Editing a minibinder against a DUF306 protein

The target was a DUF306 domain-containing protein from Pseudidiomarina taiwanensis, and the binder was a helical miniprotein of 91 residues.

Target sequence: MKLSLVSAVLVTTFSSHAALPPDRQNMRDLNVMISFINANERVAMSLETIDFSNYTIHFGGGCQAIFERKEVHRSAGWVGPAAPLEFARSTCKLD

Starting binder sequence: DDDEIEWKRKSIEIQFRVFEMFEKQVKEKIEENPDFEDVIKKVNGIQAEFDKIEEEMEDEDLDAKELEKIEQRLMEIIVELFIILQELKKQ

Backbone model:
């Protein structure tokens, strides 16, 4: 009987795909923060941590570069991507 | 051109450090709760791809298109590792 094998394969195939393409928003967010690090040598040379839960780069032994989403105008029914991250401020000098 | 290649290599080196930061955090979480066999298997696959990328970067003759493809592959595994880390933090 082949019915039980087909059922098991279908369930496993649909439920086990954990490596689906991530949210393109995560990819863009990471690229923004990495581009910032690449553009700011002090940050690059003293990089400690990237906190993706609050979009903060920790560098220089207690310094933070903070990113925020800039609100954009949206029509009713807009379902496009979230606003891009932008560098907001640093708690230390970047040069 | 040569300036583009230099910038791509520098960007990839920074991304290596970002990968290693996420990898360290994921491994610490796995040590706290080793019951996640599927997560460990994914992390091992991600590590294998990272090691392959590191080996490919030893080629000093890579052109800008090759470096761009490598950078894209590297960004993908960094995002995968970040997603895994967020799943583990929910515990």
């Amino acid at each position: 009987m082949k019915l039980s094998l087909v059922s098991a394969v279908l369930v496993t195939t649909f439920s086990s795909h954990a490596a689906l393409p991530p949210d393109r928003q995560n990819m863009r967010d990471l690229n923004v923060m990495i581009s910032f690090i690449n553009a700011n040598e002090r940050v690059a040379m003293s990089l400690e941590t990237i906190d993706f839960s609050n979009y903060t780069i920790h560098f220089g032994g207690g310094c933070q570069a903070i990113f925020e989403r800039k609100e954009v105008h949206r029509s009713a029914g807009w379902v496009g991507p979230a606003a891009p991250l932008e560098f907001a401020r640093s708690t230390c000098k970047l040069d | 051109d040569d300036d583009e290649i230099e910038w791509k290599r520098k960007s990839i080196e920074i991304q290596f450090r970002v990968f290693e930061m996420f990898e360290k955090q994921v491994k610490e979480k796995i040590e706290e709760n080793p019951d996640f066999e599927d997560v460990i298997k994914k992390v091992n696959g991600i590590q294998a791809e990272f090691d392959k990328i590191e080996e490919e970067m030893e080629d000093e003759d890579l052109d800008a298109k090759e470096l761009e493809k490598i950078e894209q592959r590297l960004m993908e595994i960094i995002v995968e590792l970040f997603i895994i880390l967020q799943e583990l933090k929910k515990q």

The site on the target combined a helical surface, bearing nonpolar M27, L30 and I34 among several asparagines, with a strand and its flanking loops from L47 to S53. The binder faced it with helices 1 and 3. All structures and outcomes described here were computed, and none was measured.

1. The modeled complex suggested that Q15T+M75R tightened binding relative to the starting design. In helix 3, M75 had lain against target M27, L30 and I34; arginine retained I34 and hydrogen-bonded to target N31. In helix 1, Q15 had rested on target I34, whereas the shorter threonine only grazed I34 and N38. Binder Q25 also gained a hydrogen bond to target T49. The new polar contacts may have helped, but neither edit was tested alone. This candidate became the running best.

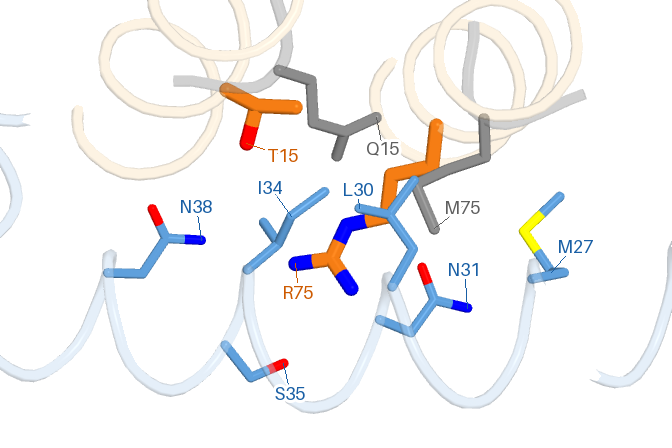
Q15T+M75R near target M27, L30, N31, I34 and N38, with old side chains gray, new ones orange and target residues blue. Each close-up shows one of several predicted models, with close polar atoms joined by dashes; some don't hold up in repeat predictions, and the text doesn't count them.

2. M21Q+F82Y was predicted to be equivalent to the running best. M21, in helix 1, had spanned target L47 through I50; glutamine kept T49 and hydrogen-bonded to the backbone of target E48, perhaps offsetting the lost packing. In helix 3, tyrosine met target N26 and F52 as phenylalanine had. Neither edit was kept.

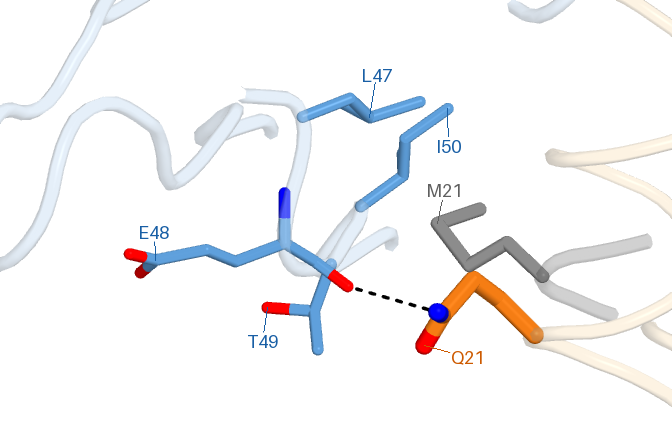
M21Q beside target L47, E48, T49 and I50.

3. Predicted affinity for I83M was unaltered. Both side chains at this helix 3 position leaned on target D23, so the more flexible methionine found no new partner. I83 stayed.

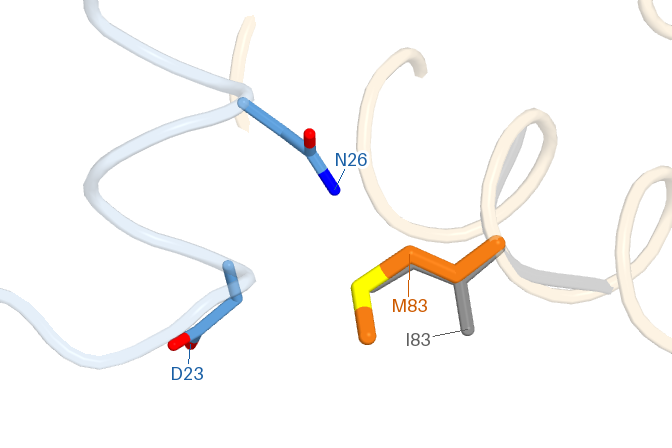
I83M near target D23 and N26, with the old binder superimposed on the new pose.

4. With I14V applied, binding was expected to be maintained. Valine reached the same target residues from helix 1, namely I37, N38 and A44, suggesting that the extra carbon of isoleucine added little. The edit was not adopted.

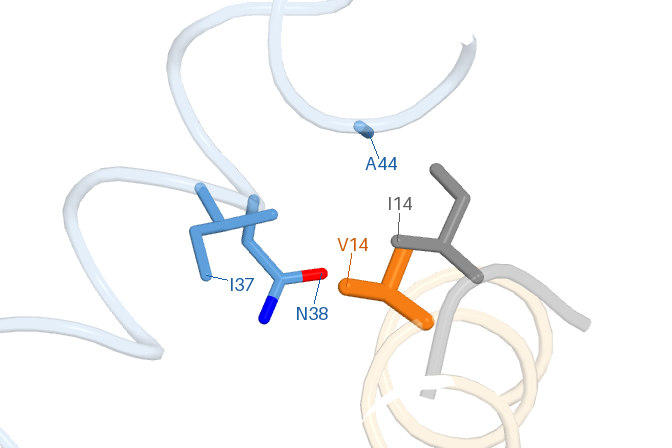
I14V beside target I37, N38 and A44.

5. The model suggested that R17F+F82Q left binding unchanged from the running best. In helix 1, R17 had hydrogen-bonded to the backbone of target A44 and M45, while phenylalanine settled against target L47. Glutamine at 82 stayed against target F52 and replaced packing on target N26 with a hydrogen bond. The pose also shifted, which obscured the separate effects, and the pair was set aside.

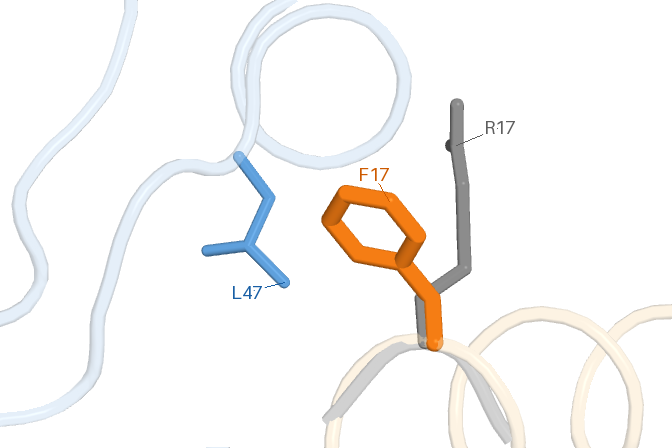
R17F near target L47, with the old binder superimposed on the new pose.

6. M21I was predicted to bind better than the running best. Methionine had touched target L47, E48, T49 and I50, while isoleucine kept only L47 and T49. Elsewhere, binder V18, R75 and V79 picked up target I50, M27 and N26, respectively. A compact, branched side chain may have seated the helices better than flexible methionine or glutamine. The edit was carried forward.

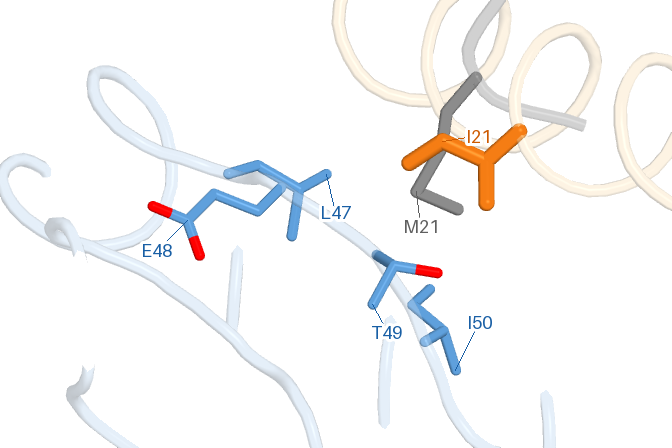
M21I beside target L47, E48, T49 and I50.

7. Predicted affinity for F82I was greatly improved. Isoleucine kept the ring's partners, target N26 and F52, while binder Q86 gained a hydrogen bond to target N26 and binder I21 reached target I50. A smaller side chain that remained nonpolar plausibly allowed a closer fit, consistent with the lack of gain in the paired candidates carrying tyrosine or glutamine here. F82I joined the running best.

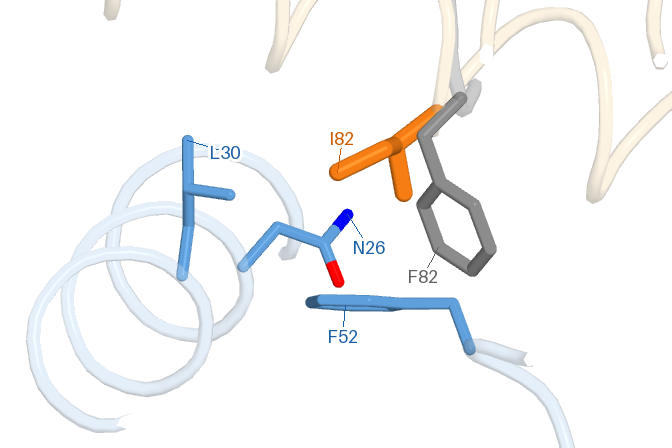
F82I among target N26, L30 and F52.

8. With T15I applied, modeled binding held level. Isoleucine rested against target I34, which threonine had only brushed, but binder V18 lost its own contact with that residue. One contact may simply have replaced another, and T15 was retained.

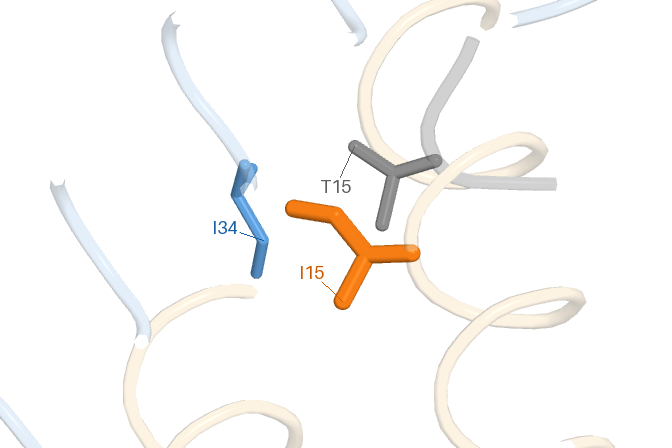
T15I beside target I34.

9. The modeled complex indicated no change in binding for I78V+I83R. In helix 3, valine preserved the contact of I78 with target L30. Arginine only skimmed target D23 and N26, giving up the packing of I83 on D23 without forming a salt bridge. The running best stood.

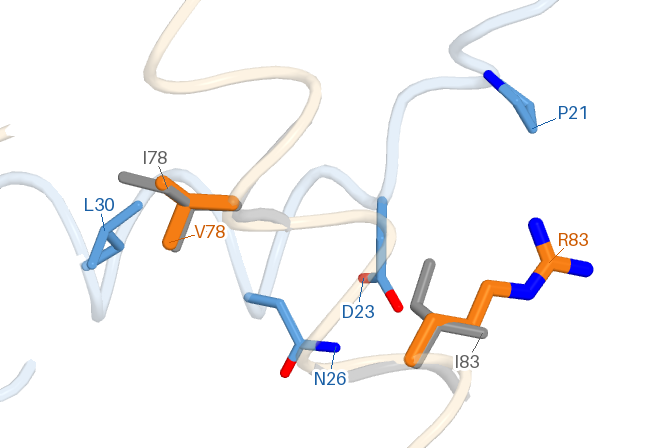
I78V+I83R near target D23, N26 and L30, with the old binder superimposed on the new pose.

10. F22L+I78V was predicted to bind worse than the running best. F22, in helix 1, had bridged target I50 and F52, but leucine reached only F52. Binder I21 also lost target I50, and binder V18 lost target I34. Valine again met target L30 and had been tolerated in candidate 9, so loss of the ring was the likelier cause, although it was not isolated. Both edits were dropped.

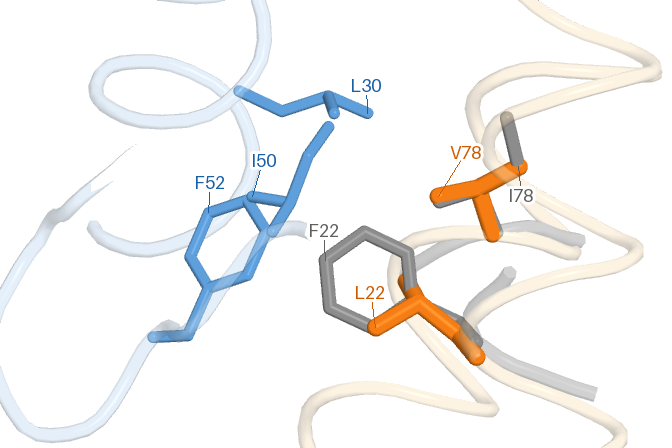
F22L+I78V beside target L30, I50 and F52.

11. Computed affinity for I14K was unaltered. Lysine kept target N38 and A44, lost target I37 and formed a salt bridge with target E41. The charge pair may only have repaid the lost nonpolar packing, and I14 stayed.

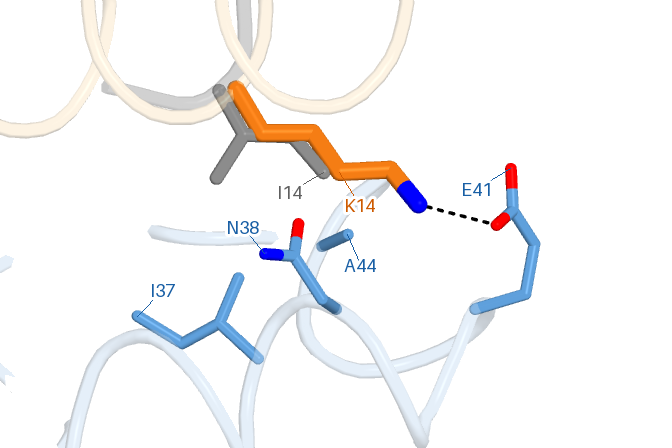
I14K among target I37, N38, E41 and A44.

12. With V18I+E20D applied in helix 1, binding was expected to stay the same. Isoleucine, like valine, sat against target I34 and I50, and neither acid at position 20 made a lasting target contact. Binder I14 lost target I37 and N38 at no evident net cost. The pair was not kept.

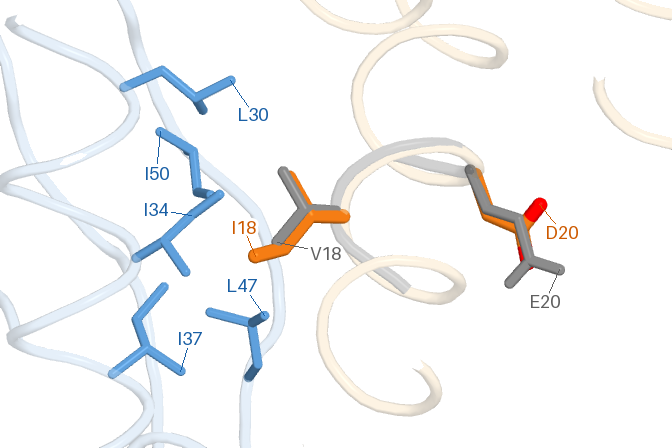
V18I+E20D with target L30, I34, I37, L47 and I50.

13. The model suggested that E76G did not change binding. Glutamate at this helix 3 position had scarcely reached target M27, and the same held for glycine, so there was apparently little to lose. E76 remained.

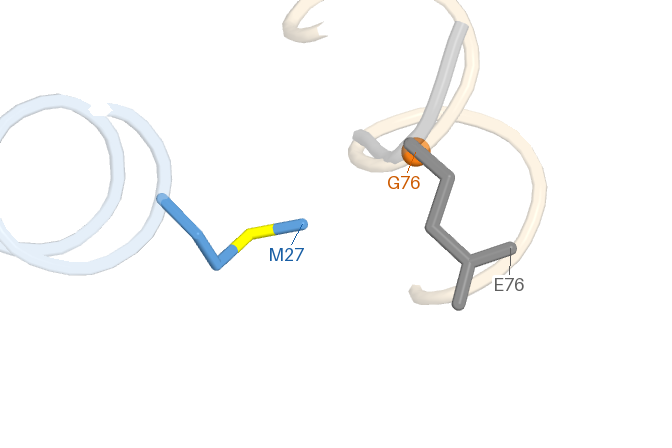
E76G near target M27.

14. F22N+R75L was predicted to bind far worse than the running best. Asparagine lost target F52 and only grazed target I50. Leucine lay against target M27 and L30 but gave up target I34 and the hydrogen bond to target N31. The bond from binder Q25 to target T49 also vanished. Both parts of the site lost contacts, so neither edit could be blamed alone, and both were discarded.

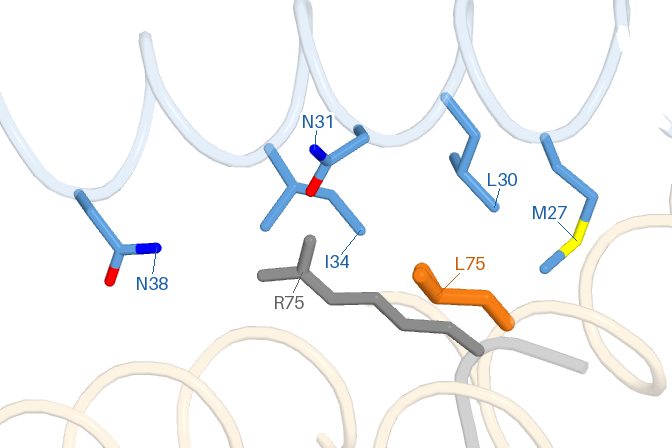
R75L among target M27, L30, N31 and I34.

15. Predicted affinity for I83V was unchanged. The shorter valine drew back from target D23, touching it and target N26 only lightly, which again suggested that packing here contributed little. The edit was left out.

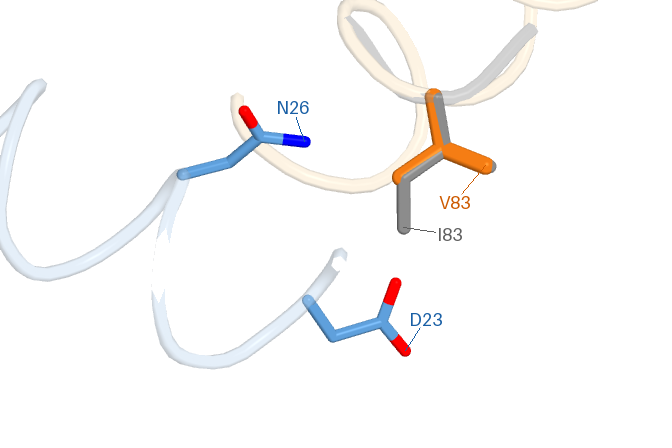
I83V near target D23 and N26.

16. With E76Q applied, computed binding was maintained. The amide, like the acid, made only glancing contact with target M27, so the charge appeared unimportant. The running best kept E76.

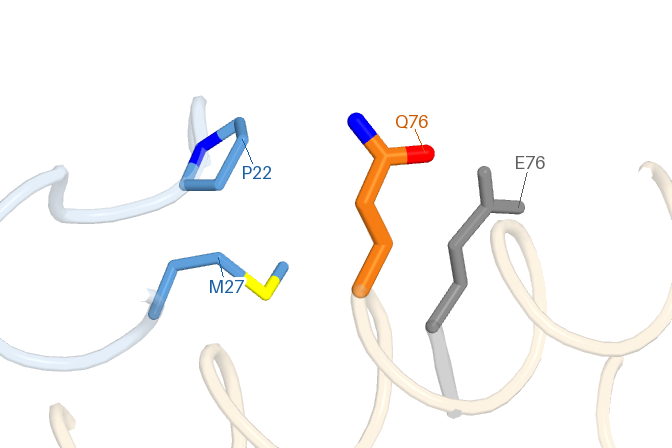
E76Q near target P22 and M27.

17. The modeled complex suggested that F22Y greatly loosened binding. Tyrosine stayed against target I50 and hydrogen-bonded to its backbone, but lost target F52. Binder V18, I21 and Q25 also lost their contacts with target I34, I50 and T49, respectively. Accommodating the hydroxyl probably displaced the ring and its neighbors, costing more than the new bond returned. F22 was retained.

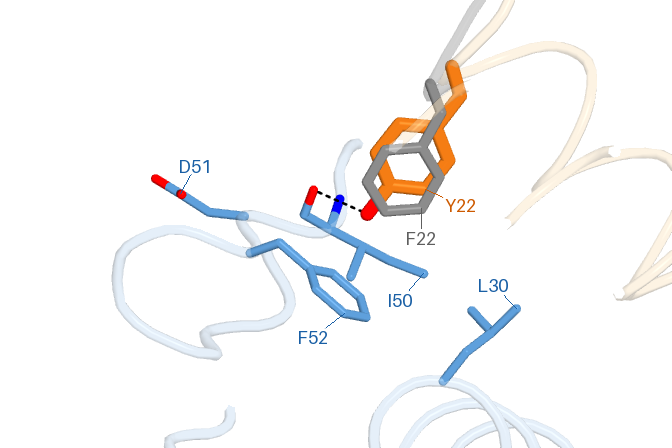
F22Y among target L30, I50, D51 and F52.

18. E76Y came out equivalent to the running best in predicted binding. Tyrosine exchanged a marginal contact with target M27 for packing against target P22, apparently too peripheral to matter. It was not adopted.

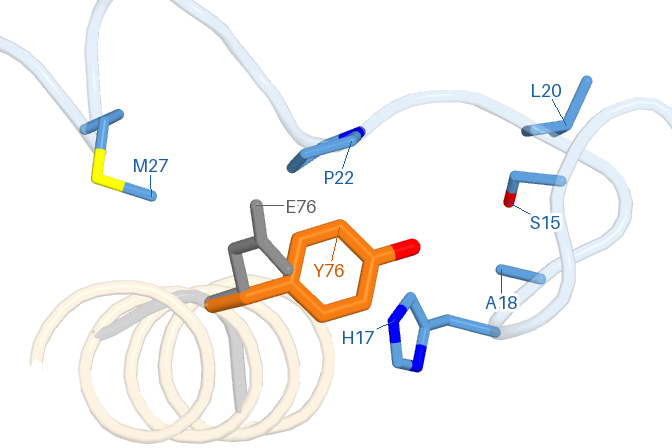
E76Y near target L20, P22 and M27, with the old binder superimposed on the new pose.

19. Modeled affinity for S11D was unaltered. Serine, in helix 1, had hydrogen-bonded to target N38, which aspartate merely brushed. That bond seemed dispensable, but the edit brought no gain and was not kept.

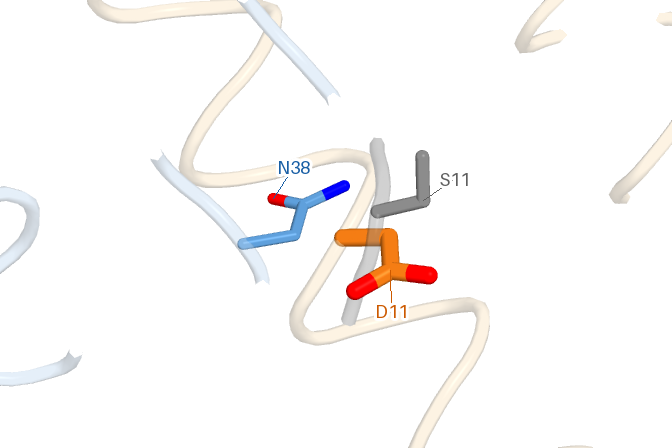
S11D beside target N38.

The best design overall was candidate 7, which carried Q15T+M21I+M75R+F82I. It was predicted to bind far better than the starting design, and its interface was modeled with confidence.

Final binder sequence: DDDEIEWKRKSIEITFRVFEIFEKQVKEKIEENPDFEDVIKKVNGIQAEFDKIEEEMEDEDLDAKELEKIEQRLREIIVELIIILQELKKQ

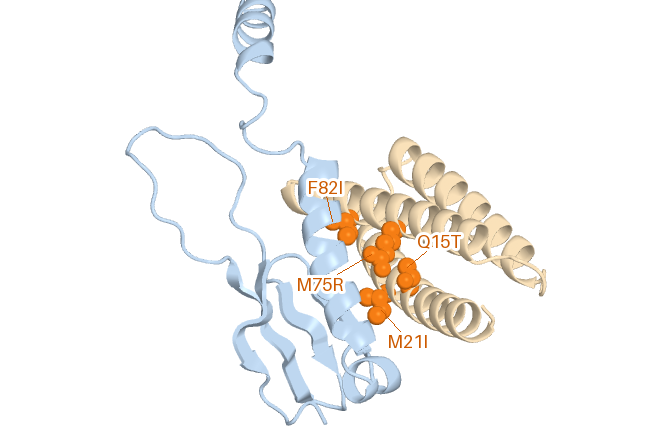
The final complex, with the target pale blue, the binder pale orange and side chains that differ from the start as orange spheres.

The predictions favored a closely fitted nonpolar center with hydrogen bonds around it. On the binder, this meant phenylalanine at 22 to bridge target I50 and F52, isoleucine at 21 against the target strand, and isoleucine in preference to an aromatic ring at 82, beside target N26 and F52. Aliphatic binder residues at 18, 78 and 79 covered target I34, L30 and M27. Binder R75, Q25 and Q86 supplied hydrogen bonds to target N31, T49 and N26, although their individual worth was not established.

Binder positions 11, 14, 15, 76 and 83 tolerated substitution, and an added salt bridge or peripheral contact brought no predicted gain. What the predictions disfavored was replacing F22: every candidate with a smaller or more polar residue there fared worse, even when the only difference was a hydroxyl group.